Engineer: This site on a protein adenylyltransferase from Hyphomicrobiales mixes greasy methionines and aromatic rings with charged side chains and exposed backbone. How can a minibinder cover the grease while satisfying the polar groups?

The target is: MTFDPFGDFAVRGYLRNHAAQKDPAKIKDLEHDSFRANVGRALKYLSQSDMLTFDDVKAVHKTLFEDVYPWAGQDRSQNALEIHVTKGNVEFMFANHVGRGVEYALQQGNDVSSMRVRPGEVMGHLAYAHPFLDGNGRTIMTVHSELCRRAGFHID

The 88-residue starting binder is: SDEEELDELVREFRSLHFMVPVFFDDDITEEFLRRHLRVVAAEILRRIGRLSERAQREVLERLVRAFGADAVAEILGPEAVRRVRRRR

Computed backbone of the complex, before any changes:
């Protein structure tokens, strides 16, 4: 199995996937289907975990996307160390720092008193770390929703 | 302290304001993201609501000055902007 995170895939706007799909719109459909099918399992996994770690974040990404991506659950330090990742005008953490960035956010997120007053900052730190080649938003928000649940937040 | 709470609320809003362009691309789970962001935004509003009426106006004025009325309305709802403009 060959992984090419930013070669021809990056130029064409799609990543290596199990379906060998090249059309970005169809790849997005596959991601959407996989998220919808698996987010319940990811949330259950998180609810049963103790203090959340970077390994838990990677496990959520794998649960959400292993049906789509052979690299699901691998962070950028494992598969894209030399690639700079941006989204619009936002530059994310360098790949070799993503684990520390996520753990920094989780140190605060696992502390209920910190999470109660800083849920936005915890979310922002997770987003800035941007640990994966794709699927960060869904993964981070799934993890953050469990941190919020633990801290006692409720939707109106 | 009130000043510390105001500063913290501004930082929380700043984080949400940063998050919108990061997560508001064509992710097909946009409704899930919006619902969850509303949870965080609702907590900001709840904390604002515990402040004195003068402090509530002050924090909302800081947000509008720093990020613009459109961003405040998008994240906290249009009523937050109307509170800033309300007069006696």
């Amino acid at each position: 199995m060959t992984f090419d995170p930013f070669g021809d895939f990056a130029v064409r706007g799609y990543l290596r996937n199990h379906a060998a799909q090249k059309d970005p719109a169809k790849i997005k459909d596959l991601e959407h289907d996989s998220f919808r099918a698996n987010v319940g399992r990811a949330l259950k996994y998180l609810s049963q975990s103790d203090m959340l770690t970077f390994d838990d974040v990677k496990a959520v990404h794998k649960t959400l996307f292993e049906d789509v991506y052979p690299w699901a659950g691998q962070d950028r330090s494992q598969n894209a160390l030399e690639i700079h990742v941006t989204k619009g005008n936002v530059e994310f953490m360098f790949a070799n720092h993503v684990g520390r960035g996520v753990e920094y956010a989780l140190q605060q997120g696992n502390d209920v008193s910190s999470m109660r007053v800083r849920p936005g900052e915890v979310m922002g730190h997770l987003a800035y770390a941007h640990p994966f080649l794709d699927g960060n938003g869904r993964t981070i928000m799934t993890v953050h929703s469990e941190l919020c649940r633990r801290a006692g937040f409720h939707i109106d | 302290s009130d000043e510390e709470e105001l500063d913290e609320l501004v930082r929380e809003f700043r984080s949400l304001h940063f998050m919108v362009p990061v997560f508001f691309d064509d992710d097909i789970t946009e409704e899930f993201l919006r619902r969850h962001l509303r949870v965080v935004a609702a907590e900001i509003l709840r904390r604002i609501g515990r402040l004195s009426e003068r402090a509530q106006r002050e924090v909302l004025e800081r947000l509008v000055r720093a990020f613009g009325a459109d961003a405040v309305a998008e994240i906290l709802g249009p009523e937050a902007v109307r509170r800033v403009r309300r007069r006696r």

Analyst: Mainly with its first two helices and their connecting loop. Every structure and outcome here is computed, not measured. Each variant edits the incumbent, the best binder so far, and is compared with it.

Engineer: Take histidine in place of Glu12, tryptophan in place of His36 and methionine in place of Val40. Glu12 hydrogen-bonds to the backbone of target Gly120 and Glu121, His36 to target His144, and Val40 only grazes the surface.

Analyst: Predicted binding is much weaker. His12 loses the Glu121 bond. Trp36 keeps the His144 bond and Met40 reaches target Pro119, but binder Leu33 and Leu37 leave target Met141. Added bulk may pry helix 2 away.

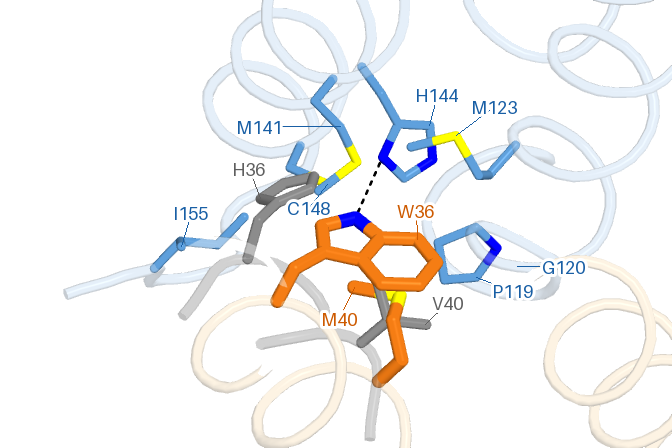
Tryptophan replacing His36 and methionine replacing Val40 near target Pro119, Met141 and His144, with old side chains gray, new ones orange and target residues blue. Dashes in these pictures mark polar contacts in a single prediction; only those that persist from model to model count as bonds in the text.

Engineer: What about lysine in place of Phe23, tryptophan in place of Asp26 and aspartate in place of Leu33? Phe23 rests on target Ala127, Gly137 and Ile140, Asp26 brushes Lys28, and Leu33 meets Met141.

Analyst: It scores far below the incumbent. Trp26 finds target Gly137, but Lys23 and Asp33 have little or no contact. Putting charges on a greasy patch is the likely cost.

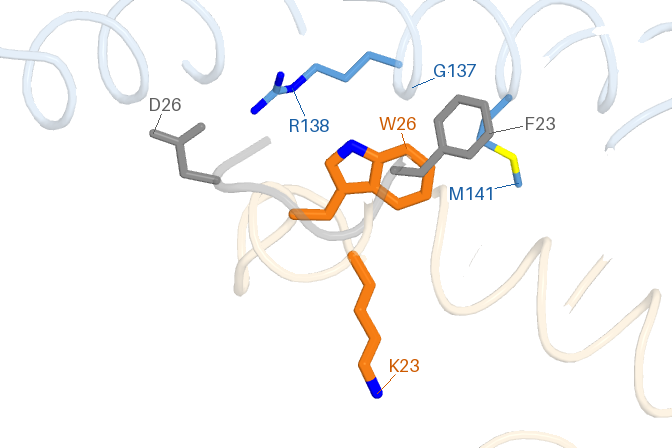
Tryptophan replacing Asp26 and lysine replacing Phe23 near target Gly137, Arg138 and Met141, with the old binder overlaid on the new pose.

Engineer: And glutamine in place of both Ala42, which has no steady partner, and Glu43, which lies against target Phe153?

Analyst: Predicted affinity is about unchanged. Gln42 stays free, while Gln43 keeps Phe153 and hydrogen-bonds to target Arg116's backbone, apparently to little benefit.

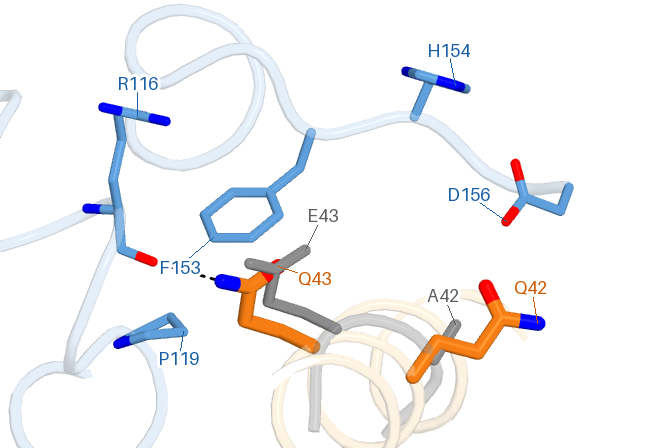
Glutamines replacing Glu43 and Ala42 near target Arg116 and Phe153.

Engineer: Suppose we put tryptophan in place of Pro21 and glutamine in place of Ala42? Neither old residue steadily touches the target.

Analyst: That is predicted to improve binding, and both edits carry forward. Neither newcomer has a steady contact, but binder Met19 gains target Met141 and Phe23 forms a backbone hydrogen bond with target Lys87. Removing proline may let the end of helix 1 settle, though that edit isn't isolated.

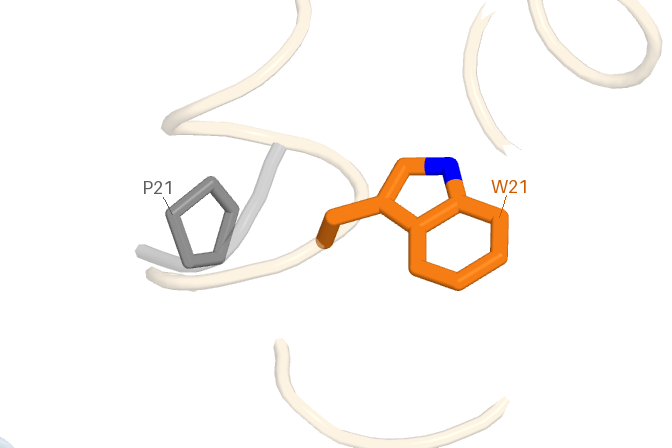
Tryptophan replacing Pro21, with no target residue close enough to draw.

Engineer: How does glycine in place of Ser15 fare? The serine sits against target Gly120 and hydrogen-bonds to its backbone.

Analyst: Predicted affinity rises, so Gly15 joins the incumbent. It only skims target Gly120, Met123 and Gly124, while binder Arg11 regains a salt bridge to target Glu121 and Glu8 loses one to Arg118. Glycine usually destabilizes helices, but here it may allow a closer approach.

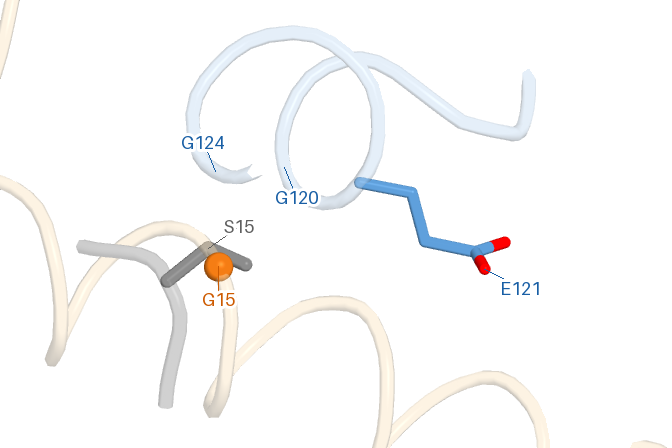
Glycine replacing Ser15 opposite target Gly120, Glu121 and Gly124.

Engineer: Consider asparagine in place of His36, which contacts target Met141, Ser145 and Cys148 and hydrogen-bonds to His144.

Analyst: It scores level with the incumbent. Asn36 keeps Met141, reaches target Ile155 and hydrogen-bonds to Ser145 instead. One compact polar residue seems able to stand in for another.

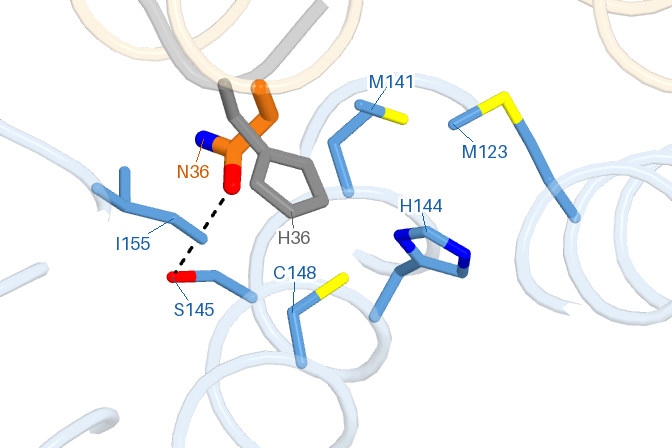
Asparagine replacing His36 among target Met141, His144, Ser145 and Ile155.

Engineer: What of tyrosine in place of Phe18, aspartate in place of Ile28 and glutamine in place of Glu30? Phe18 nestles among target Val90, Phe92, Ala127 and Tyr128. Ile28 is free, and Glu30 touches target His32 and Phe35 and salt-bridges Arg138.

Analyst: Together they are expected to hurt. Tyr18 keeps the same neighbours and Asp28 meets target His32, but Gln30 disengages. Burying a hydroxyl or loosening the loop could be responsible.

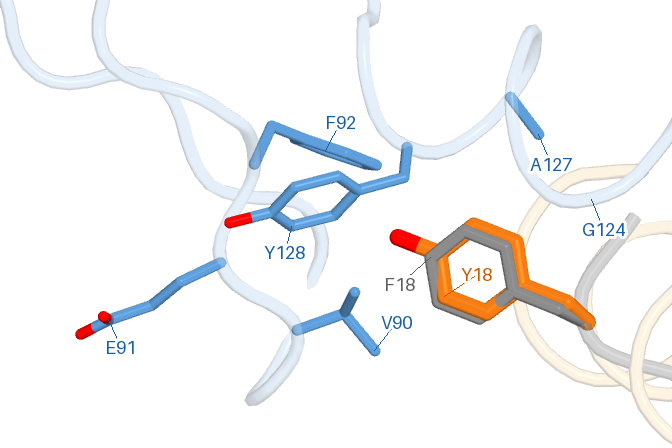
Tyrosine replacing Phe18 among target Val90, Phe92, Ala127 and Tyr128.

Engineer: And phenylalanine in place of Glu43, beside target Phe153?

Analyst: Predicted binding holds steady. The ring adds target Arg116, Val117 and Pro119, while binder Phe23 loses target Ala127. Covering more of this edge seems to bring no net gain.

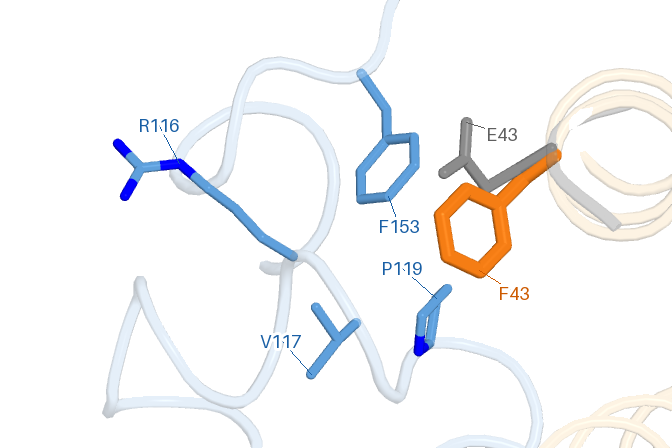
Phenylalanine replacing Glu43 near target Arg116, Val117, Pro119 and Phe153.

Engineer: Take phenylalanine in place of the unengaged Ile28 and serine in place of Glu30, the partner of target His32, Phe35 and Arg138.

Analyst: There is no real change in predicted affinity. Phe28 finds no partner and Ser30 just brushes target Phe35. The Arg138 salt bridge therefore looks dispensable.

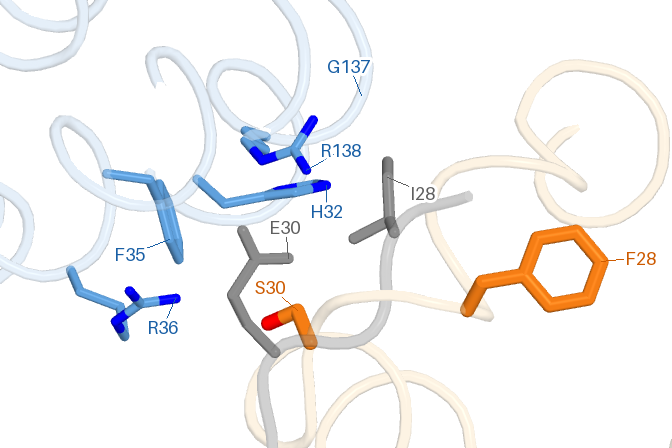
Serine replacing Glu30 and phenylalanine replacing Ile28 near target His32, Phe35 and Arg138.

Engineer: How about leucine in place of Glu12 and aspartate in place of Leu37? Glu12 bonds to the target backbone at Gly120 and Glu121, and Leu37 covers target Met123 and Met141.

Analyst: Predicted affinity falls sharply. Leu12 touches target Pro119 and Gly120, but its side chain cannot hydrogen-bond. Asp37 scarcely reaches Met141, and Arg11's salt bridge goes. Both edits plausibly mismatch their surroundings, grease against polar backbone and charge against methionine.

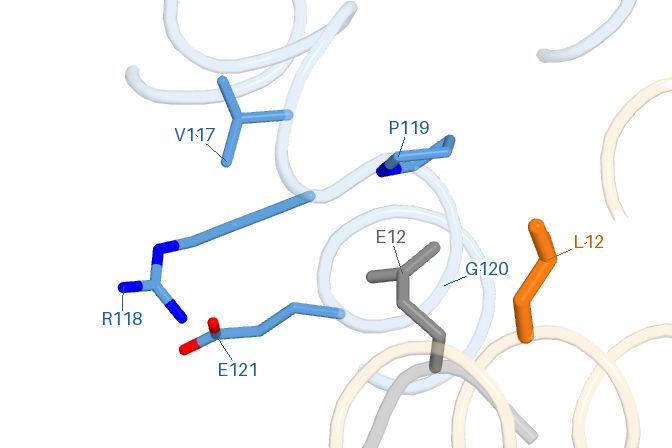
Leucine replacing Glu12 beside target Pro119, Gly120 and Glu121.

Engineer: Suppose we put glutamine in place of Glu30, tyrosine in place of Leu37 and valine in place of Glu43? They currently meet target His32, Phe35 and Arg138, the two methionines, and Phe153, respectively.

Analyst: The combination is predicted to impair binding. Val43 touches target Pro119 and Phe153, but Gln30 and Tyr37 lose their partners. Since serine is tolerated at 30, losing leucine's fit may matter more than losing the salt bridge.

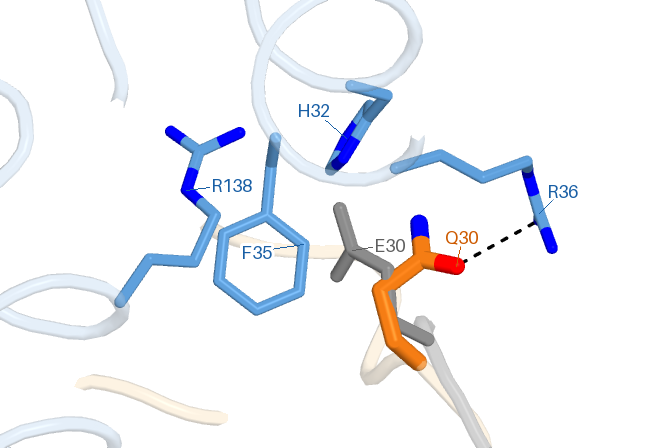
Glutamine replacing Glu30 near target His32, Phe35 and Arg138.

Engineer: What about tyrosine in place of Arg11, aspartate in place of Gly15 and tyrosine in place of Leu37? Arg11 pairs with target Glu121, Gly15 skims Gly120 and Gly124, and Leu37 covers the methionines.

Analyst: This variant scores below the incumbent. Tyr11 loses the salt bridge, Tyr37 hardly touches Met141, and Asp15 presses against target Gly120, Glu121 and Gly124. Crowding an acid beside Glu121 probably contributes, though the effects can't be separated.

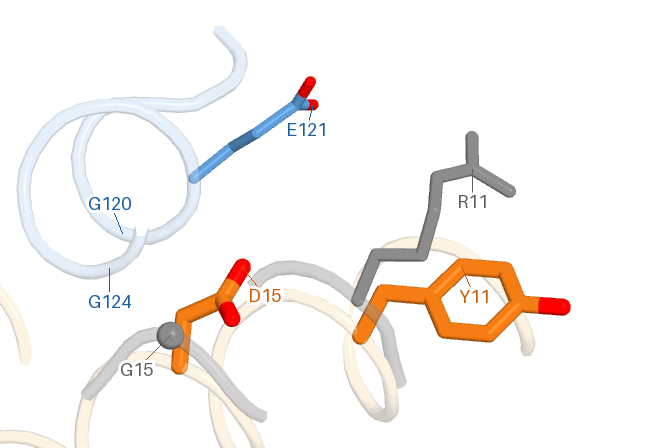
Aspartate replacing Gly15 and tyrosine replacing Arg11 near target Gly120, Glu121 and Gly124.

Engineer: Consider valine in place of Leu6, aspartate in place of Glu30 and glutamine in place of Glu43. Leu6 is off the interface, Glu30 meets target His32, Phe35 and Arg138, and Glu43 meets Phe153.

Analyst: Predicted binding is stronger, and all three enter the incumbent. Val6 stays free and Asp30 keeps only Phe35. Gln43 adds target Pro119 and the Arg116 backbone bond, while binder Trp21 now contacts target Lys87, including through a backbone hydrogen bond. These gains may contribute, but Gln43 made no difference alongside Gln42 earlier, so the credit is uncertain.

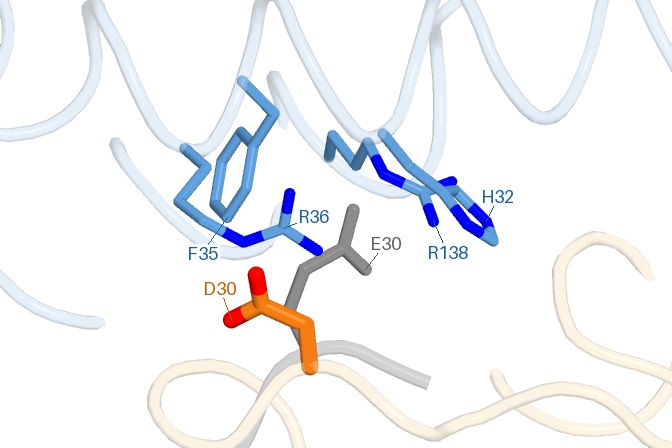
Aspartate replacing Glu30 near target His32, Phe35 and Arg138.

Engineer: And asparagine in place of Asp27, which now only grazes target Lys28 and His32?

Analyst: It scores about the same. Asn27 has no lasting contact, so this loop charge seems to matter little.

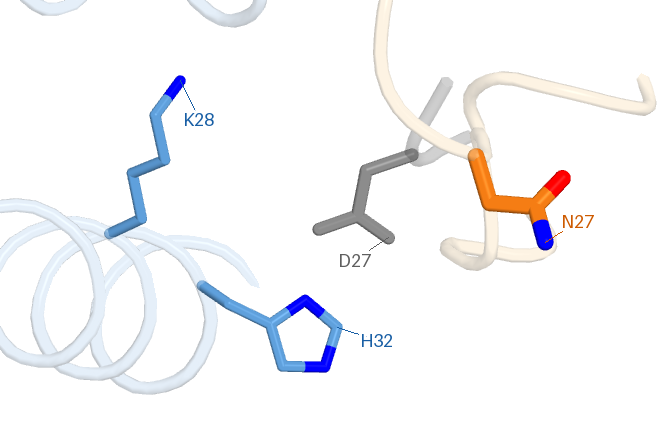
Asparagine replacing Asp27 near target Lys28 and His32.

Engineer: Take alanine in place of Met19 and leucine in place of Val39. Met19 spans target Met123, Gly137, Ile140 and Met141, while Val39 meets Phe153 and Ile155.

Analyst: Predicted affinity stays roughly where it is. Ala19 retains only Met123, while Leu39 adds target His154. Either methionine's reach is dispensable or gains elsewhere offset its loss.

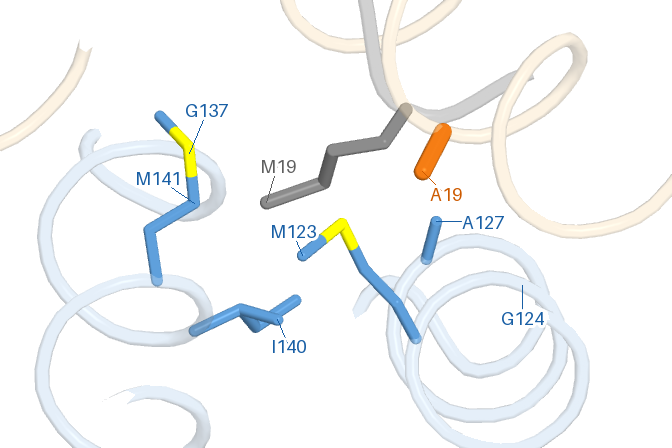
Alanine replacing Met19 near target Met123, Ile140 and Met141.

Engineer: What of asparagine in place of Glu12, proline in place of Phe18 and tryptophan in place of Val22? Glu12 bonds to target backbone, Phe18 fills the patch around target Val90 and Tyr128, and Val22 touches target Phe92 and bonds through backbone to Lys87.

Analyst: They are expected to hurt badly. Asn12 still bonds to backbone and Trp22 reaches target Lys87 and Ala127, but Pro18 has no partner, and binder positions 21 and 22 lose their Lys87 bonds. Proline probably both vacates the patch and distorts helix 1.

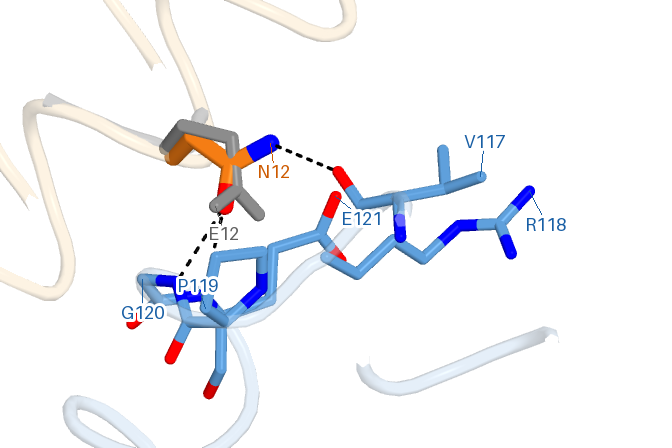
Asparagine replacing Glu12 near target Val117, Arg118, Gly120 and Glu121.

Engineer: How about proline in place of Phe18, on that same patch, with arginine in place of Gln43, which bonds to target Arg116's backbone and touches Pro119 and Phe153?

Analyst: Predicted binding is weaker. Arg43 keeps the backbone bond and Phe153, but Pro18 merely brushes target Ala127, and binder Val22 loses its Lys87 bond. Losing the aromatic ring is again a likely cause.

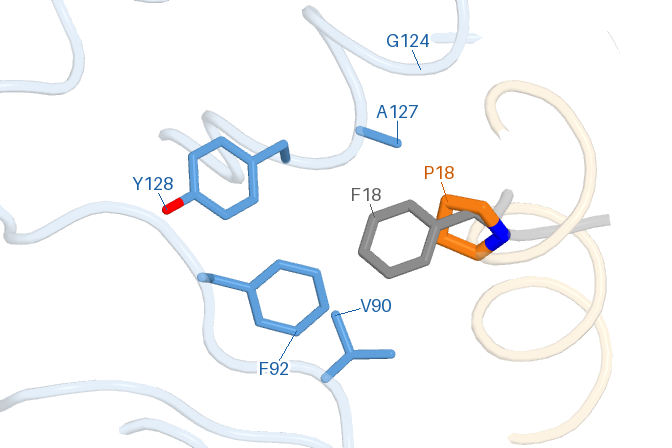
Proline replacing Phe18 near target Val90, Phe92, Ala127 and Tyr128.

Engineer: Which design comes out best?

Analyst: The one carrying Val6, Gly15, Trp21, Asp30, Gln42 and Gln43. It scores far above the start, with a confidently predicted interface.

Its sequence is: SDEEEVDELVREFRGLHFMVWVFFDDDITDEFLRRHLRVVAQQILRRIGRLSERAQREVLERLVRAFGADAVAEILGPEAVRRVRRRR

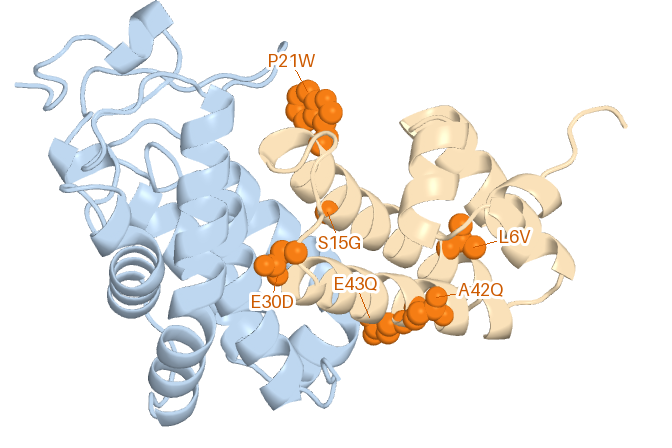
The whole final complex, with the target pale blue, the binder pale orange and side chains that differ from the start as orange spheres.

Engineer: So what does this target want?

Analyst: The predictions favor a hydrophobic centre: binder Phe18 against target Val90, Phe92 and Tyr128, Phe23 against Ala127 and Gly137, and Leu33 and Leu37 on Met141. Beside it, they favor Glu12 bonding to the target backbone at Gly120 and Glu121, Arg11 pairing with Glu121, and a compact polar residue at 36. That evidence comes mostly from combined edits, whereas glycine's advantage over serine at 15 stands alone. Trp21 and Val22 hold target Lys87 through backbone bonds, while positions 27, 28, 30 and 43 tolerate some variety. The predictions disfavor charges on the methionine patch, proline at 18, bulky aromatics at 36 or 37, and replacing Glu12.